User: The target is a bAvd-like domain-containing protein from Desulfobacterales.

Target sequence: MTLQTGDIHALTRVYDLLLWIIPVLEKYPKTQKFLLADRIETGLLDIQDLLLQAVYTKQKLQALHQSNMRLEQIRFLIRLSKDLRFLGLKQYEHASGRVDEIGREIGGWIRHCRGRETQ

Starting nanobody, numbered sequentially: DVQLVESGGGLVQPGGSLRLSCAASGDLSRFNVVGWYRQAPGKQRELVATITRSGTPLYADSVKGRFTISRDNAKNTVYLQMNSLRPEDTAVYYCNALIFRLGRGLREYWGQGTLVTVSS

Predicted starting complex, target first:
Amino acid sequence: MTLQTGDIHALTRVYDLLLWIIPVLEKYPKTQKFLLADRIETGLLDIQDLLLQAVYTKQKLQALHQSNMRLEQIRFLIRLSKDLRFLGLKQYEHASGRVDEIGREIGGWIRHCRGRETQ
Amino acid sequence: DVQLVESGGGLVQPGGSLRLSCAASGDLSRFNVVGWYRQAPGKQRELVATITRSGTPLYADSVKGRFTISRDNAKNTVYLQMNSLRPEDTAVYYCNALIFRLGRGLREYWGQGTLVTVSS
Repeated sequence: MTLQTGDIHALTRVYDLLLWIIPVLEKYPKTQKFLLADRIETGLLDIQDLLLQAVYTKQKLQALHQSNMRLEQIRFLIRLSKDLRFLGLKQYEHASGRVDEIGREIGGWIRHCRGRETQ
Repeated sequence: DVQLVESGGGLVQPGGSLRLSCAASGDLSRFNVVGWYRQAPGKQRELVATITRSGTPLYADSVKGRFTISRDNAKNTVYLQMNSLRPEDTAVYYCNALIFRLGRGLREYWGQGTLVTVSS
């Protein structure tokens, strides 16, 4: 139950955020698409790949920690997008909430992997 | 459908090098994660290395620093450069690819394997 649920939930959360955010990022000013929008999109795609690495390897912690690092970079870029007014407040709150959900799923996955090591 | 074909295995002396290739029949850029596993006689199959679309590698501790994984999307090929080979690296090496497709779930593909023997 919880083992498979955690794996599937993180991938689903990343996919759902990609589905919602890609059209939003397309509306960024042209001068910022390369520096900001593109980095958010490619960062989320990288997290998807890293989570897939974690699903199909016994050495999960490295990929999960890299996913967390990329997620923190994306959190910063989303905050910057709001501060530069490329995202409205509702868009920022939605995106930030989705990032928090992904972070909780990855964090739970990491704790599960470490719990198995200490048991 | 996707086919993976390994090549480059063989007999090599300890300290030597081999380069394994895995050719994909389709567009390699579709694969989220591609990599190499190995199975020595009497042992379970184990991860050697994987690499993401953006080029982020993951290595087993036993090969880190000696093996390098890369992918060349233009040639539809994944490589494993194996340096400083040891007798314990002797195994059948398998290419593996993962595709996550919306609405269809996760698909996994395996090659047939190529034998690497490291012996004096």

Expert: All structures here, and all gains, losses and ties in binding, are computed rather than measured.

User: In the first trial, which way does L58P move binding?

Expert: Sharply downward, by prediction. Leu58 in the binder's CDR2 packs against target Gln53, and with proline no reliable pose emerges. Proline may both remove that packing and distort the backbone.

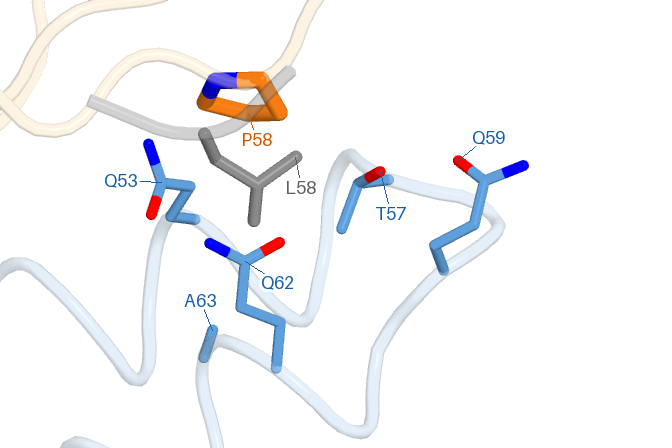
L58P near target Gln53 and Thr57, with the old side chain gray, the new one orange and target residues blue. These views use one predicted model apiece and draw its polar contacts as dashes; the text counts only contacts that most of the models share.

User: What happens with G105W?

Expert: Predicted binding goes up, so this becomes the parent. Neither glycine nor tryptophan at this CDR3 position holds a steady target contact, and binder Leu102 loses its packing on target Tyr15. The contacts don't explain the gain.

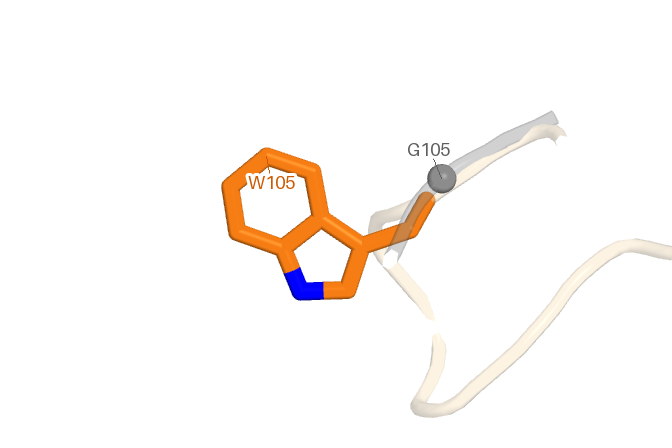
G105W, with no target residue close enough to draw.

User: I need a binder at least as good as the parent. Does G103L clear that bar?

Expert: No, it is predicted to fall short. The backbone of Gly103 in CDR3 hydrogen-bonds to target Thr12, whereas leucine makes no lasting contact. Binder Leu102 regains target Tyr15, but binder Phe100 loses target Gln48. Glycine may permit a loop shape that leucine resists.

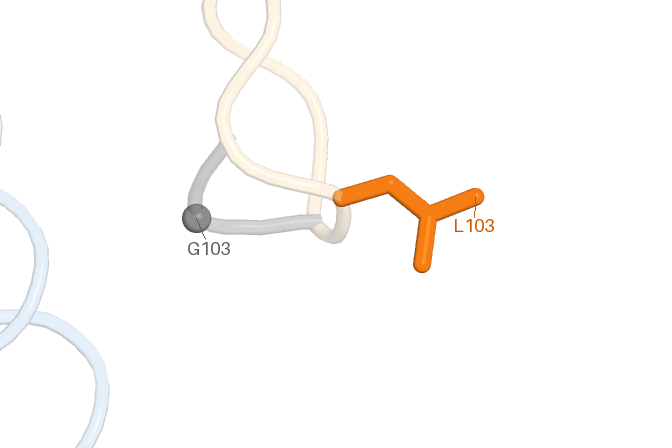
G103L, with the old binder overlaid on the new pose and no target residue near enough to draw.

User: How does R53Q compare with the parent?

Expert: It is predicted to bind far worse. Arg53 in CDR2 hydrogen-bonds to target Gln48 and engages target Asp49 through a salt bridge, packing and a backbone hydrogen bond. Neutral glutamine cannot form the salt bridge and yields no dependable pose.

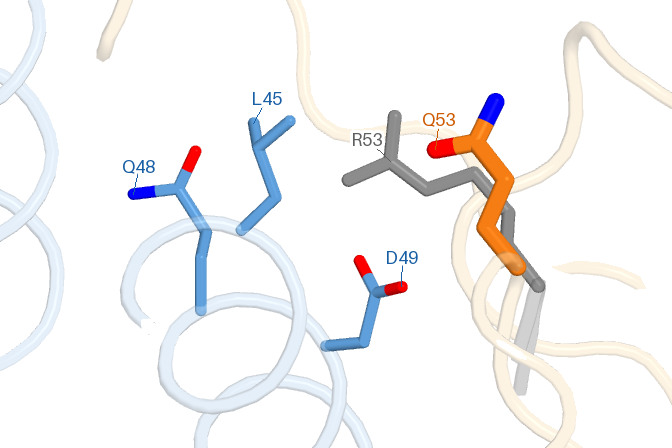
R53Q beside target Leu45, Gln48 and Asp49.

User: Should I prioritize R53S?

Expert: No, predicted binding falls steeply, with no trustworthy pose. Serine can hydrogen-bond, but it lacks arginine's charge and is probably too short to span target Gln48 and Asp49.

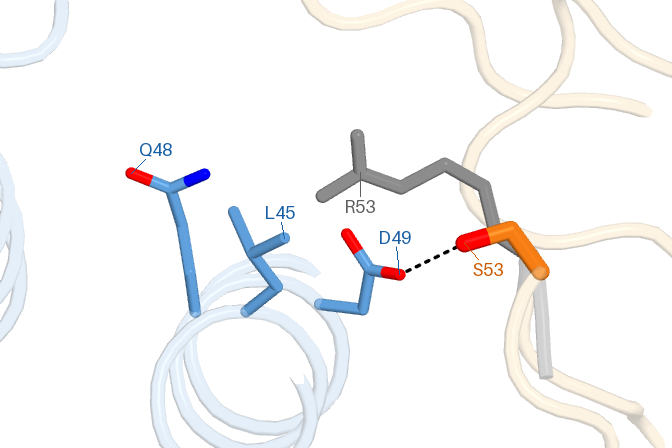
R53S beside target Leu45, Gln48 and Asp49.

User: Which direction does binding take with R53L?

Expert: Far downward in the prediction, and the pose is uncertain. Leucine offers bulk, but its side chain cannot replace arginine's polar bonds to target Gln48 and Asp49.

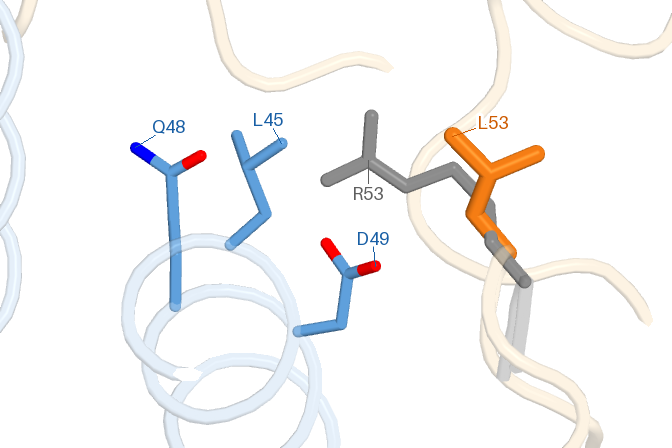
R53L beside target Leu45, Gln48 and Asp49.

User: What does S54Q do to binding?

Expert: It likely goes down. Ser54 in CDR2 hydrogen-bonds to target Asp46, while glutamine only rests against it. Neighboring binder Arg53 also loses its hydrogen bond to target Gln48 and its packing on Asp49, which may account for the cost.

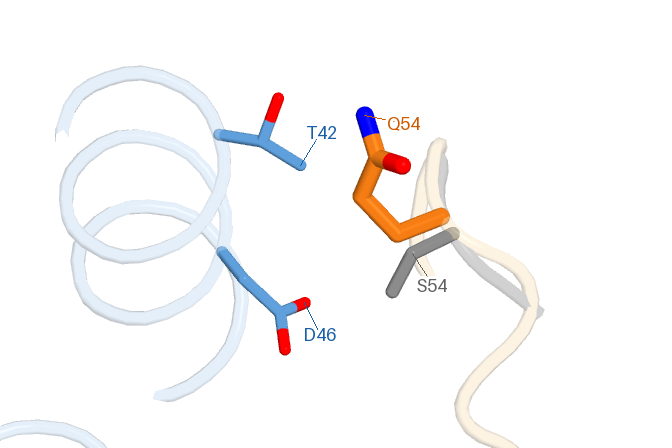
S54Q near target Thr42 and Asp46.

User: Does N32K at least match the parent?

Expert: No, it is predicted to fall far short. Asn32 in CDR1 hydrogen-bonds to target Gln48 and Asp49 and packs on Leu52; lysine gives no credible pose. Despite the nearby acid, a long cation may fit poorly where binder Arg53 already sits.

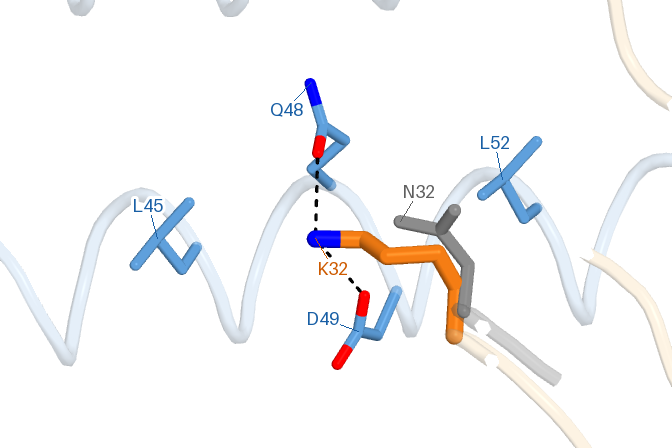
N32K near target Gln48, Asp49 and Leu52.

User: How does T56P measure up?

Expert: It is predicted to bind worse than the parent. Proline keeps this CDR2 threonine's packing on target Leu50 and backbone hydrogen bond to target Gln53, and binder Tyr37 gains a bond to the backbone of target Tyr56. However, binder Arg53 loses its Gln48 bond and Asp49 packing, so a stiffer loop may misplace the arginine.

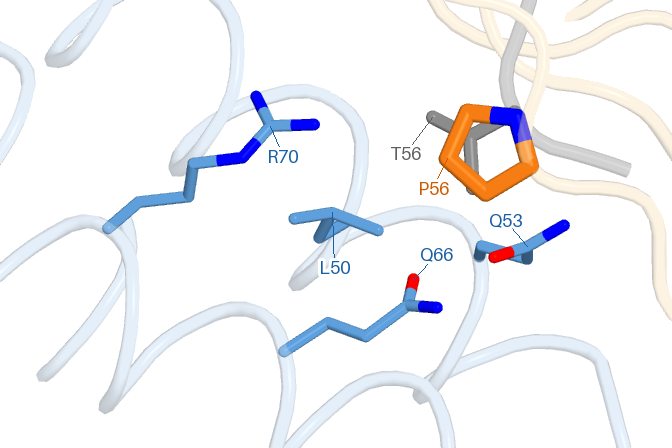
T56P near target Leu50 and Gln53.

User: Is L102K worth prioritizing?

Expert: Yes, predicted binding rises, and it joins G105W in the parent. Leucine and lysine at this CDR3 position both only graze target Tyr15, but binder Trp105 now packs on target Thr2. Lysine may suit a largely exposed spot and let the loop settle differently.

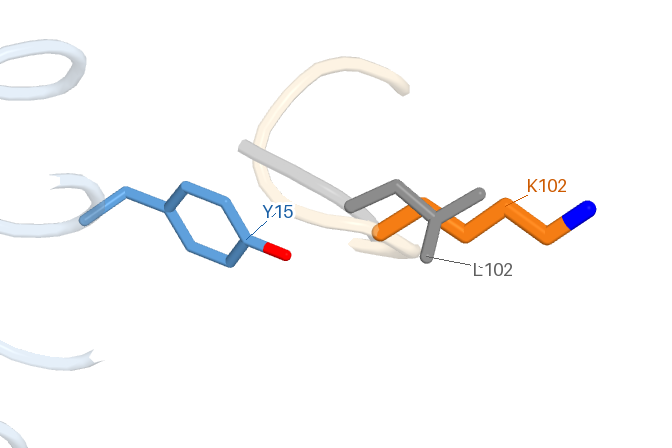
L102K near target Tyr15.

User: Does S54R shift binding either way?

Expert: No real change is predicted, so the parent stays. Arginine trades serine's hydrogen bond to target Asp46 for packing on Thr42 and Asp46. That bond therefore seems replaceable, and unlike glutamine here, arginine leaves the contacts of binder Arg53 intact.

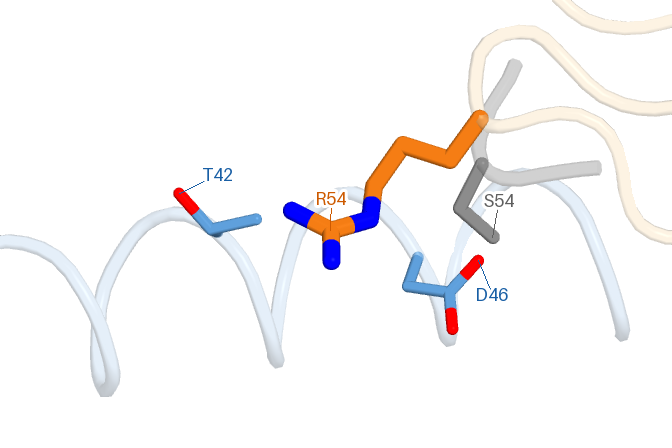
S54R near target Thr42 and Asp46.

User: What happens with R53Q on the current parent?

Expert: Predicted binding drops a long way. Here binder Arg53 also hydrogen-bonds to the backbone of target Leu45, alongside its Gln48 and Asp49 contacts. Glutamine merely brushes Asp49, and binder Asn32 loses its bond to Gln48, suggesting that the arginine supports neighboring contacts too.

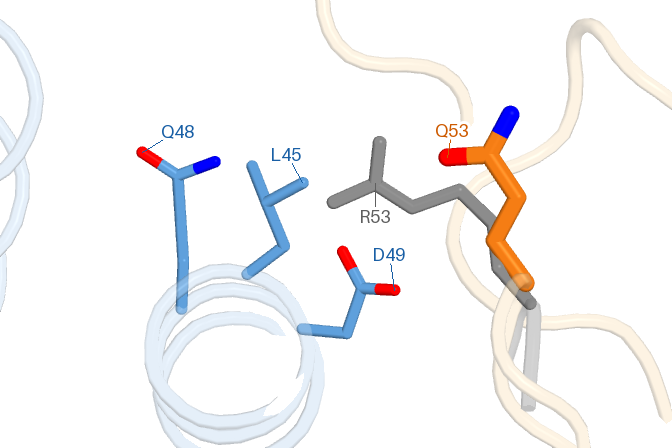
R53Q on the updated parent, beside target Leu45, Gln48 and Asp49.

User: Is L58T at least as good as the parent?

Expert: No, it is predicted to be weaker. Binder Leu58 now packs on target Gln53 and Thr57. Threonine touches both, but binder Ser54 loses its bond to target Asp46. A shorter, more polar side chain may seat CDR2 less well.

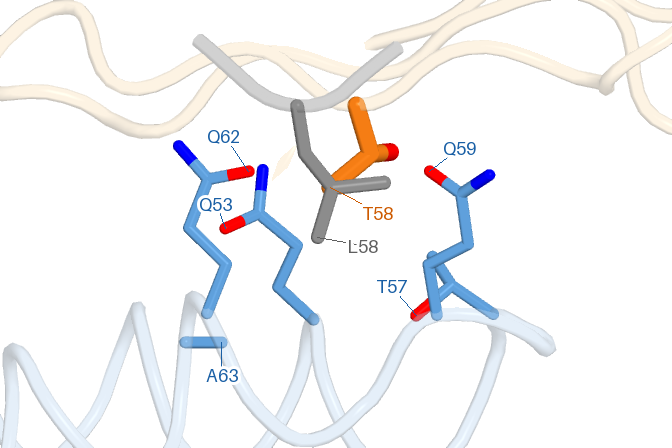
L58T near target Gln53 and Thr57.

User: And how does L58V compare?

Expert: Worse than the parent, by prediction. Valine also keeps both contacts; binder Thr52 gains packing on target Leu50, while binder Trp105 loses target Thr2. Since valine is nonpolar, leucine's advantage probably lies in its reach or shape.

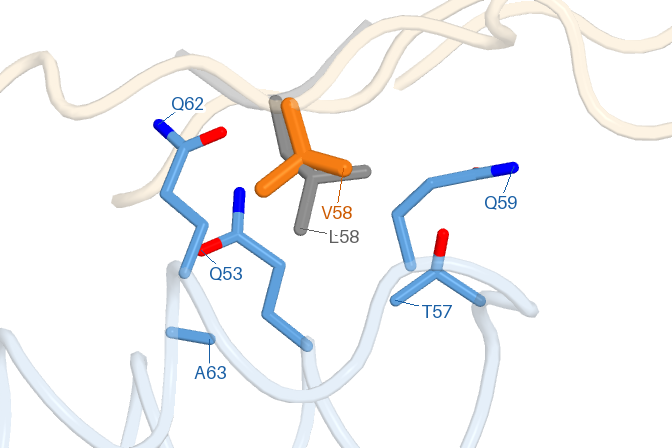
L58V near target Gln53 and Thr57.

User: Should R104L be a priority?

Expert: Yes, predicted binding rises, making this the new parent. Arg104 in CDR3 only skims target Leu3, Gln4 and Thr5, whereas leucine packs on the helix at Thr12 and Tyr15. Binder Leu98 gains packing on target Leu52 as binder Asn32 loses it. A nonpolar side chain against the tyrosine ring plausibly explains the gain.

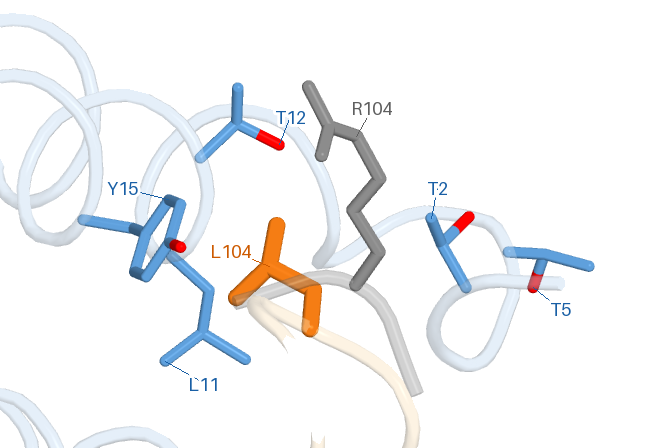
R104L near target Thr5, Thr12 and Tyr15.

User: Which way does R53I move binding?

Expert: Steeply downward in the prediction, without a reliable pose. Isoleucine's nonpolar side chain can make none of arginine's bonds to target Leu45, Gln48 and Asp49.

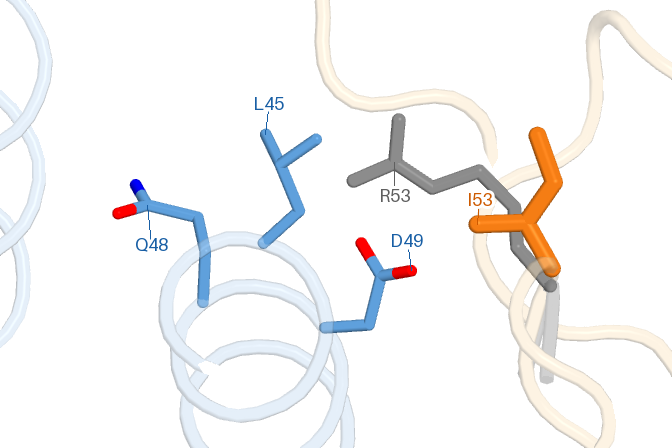
R53I beside target Leu45, Gln48 and Asp49.

User: What happens to binding with R53K?

Expert: It likely falls a long way. Lysine keeps the charge but hardly reaches target Asp49, and the pose shifts. Binder Asn32 loses its Gln48 bond and gains packing on Asp49, while binder Val33 loses Leu52. Binder Thr52 leaves target Gln53 for Asp46 and Leu50. Charge alone seems insufficient without arginine's guanidinium group, which can donate hydrogen bonds to several partners.

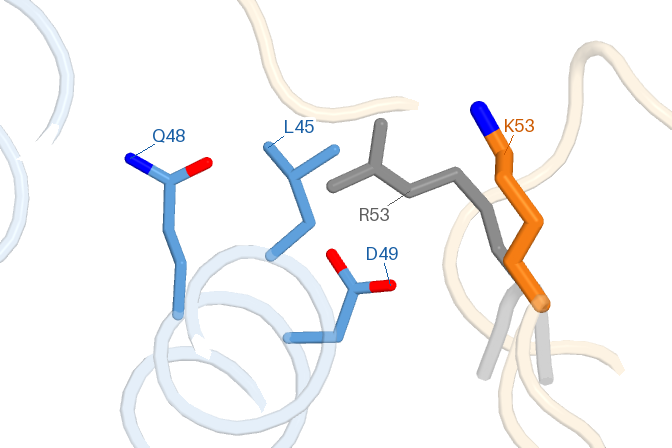
R53K beside target Leu45, Gln48 and Asp49.

User: Which design is best overall?

Expert: The one carrying G105W, L102K and R104L, all in CDR3. It is predicted to bind far better than the start, with a confidently modelled interface.

Final sequence: DVQLVESGGGLVQPGGSLRLSCAASGDLSRFNVVGWYRQAPGKQRELVATITRSGTPLYADSVKGRFTISRDNAKNTVYLQMNSLRPEDTAVYYCNALIFRKGLWLREYWGQGTLVTVSS

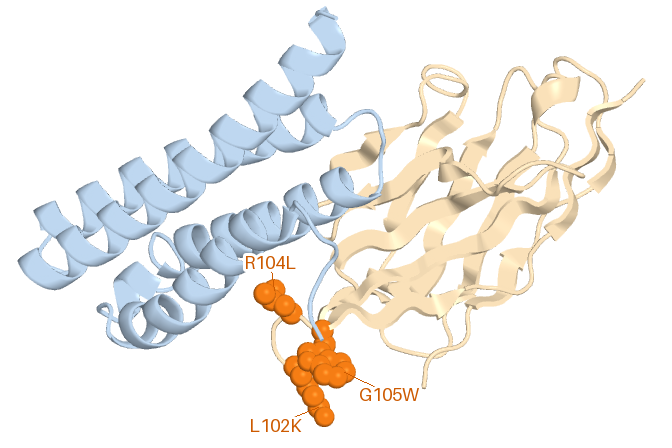
The final complex, with the target pale blue, the binder pale orange and the substituted side chains as orange spheres.

User: What does this target want from a binder?

Expert: The predictions favor a polar anchor flanked by nonpolar packing. Binder Arg53 ties together target Asp49, Gln48 and the Leu45 backbone, with binder Asn32 bonding alongside. Binder Thr50 and the Thr56 backbone hydrogen-bond to target Gln53, and binder Leu58 covers Gln53 and Thr57. Binder position 54 accepts serine or arginine beside target Asp46.

In CDR3, they favor hydrophobic side chains at Leu98, Phe100 and Leu106 around target Leu52 and Tyr56, and Leu104 against target Thr12 and Tyr15. Lys102 and Trp105 are also preferred, though neither makes a steady target contact in the final model.

On the binder, they argue against replacing Arg53, even with lysine, and against lysine at 32, glutamine at 54, proline at 56 or 58, shorter branched residues at 58 and leucine in place of Gly103.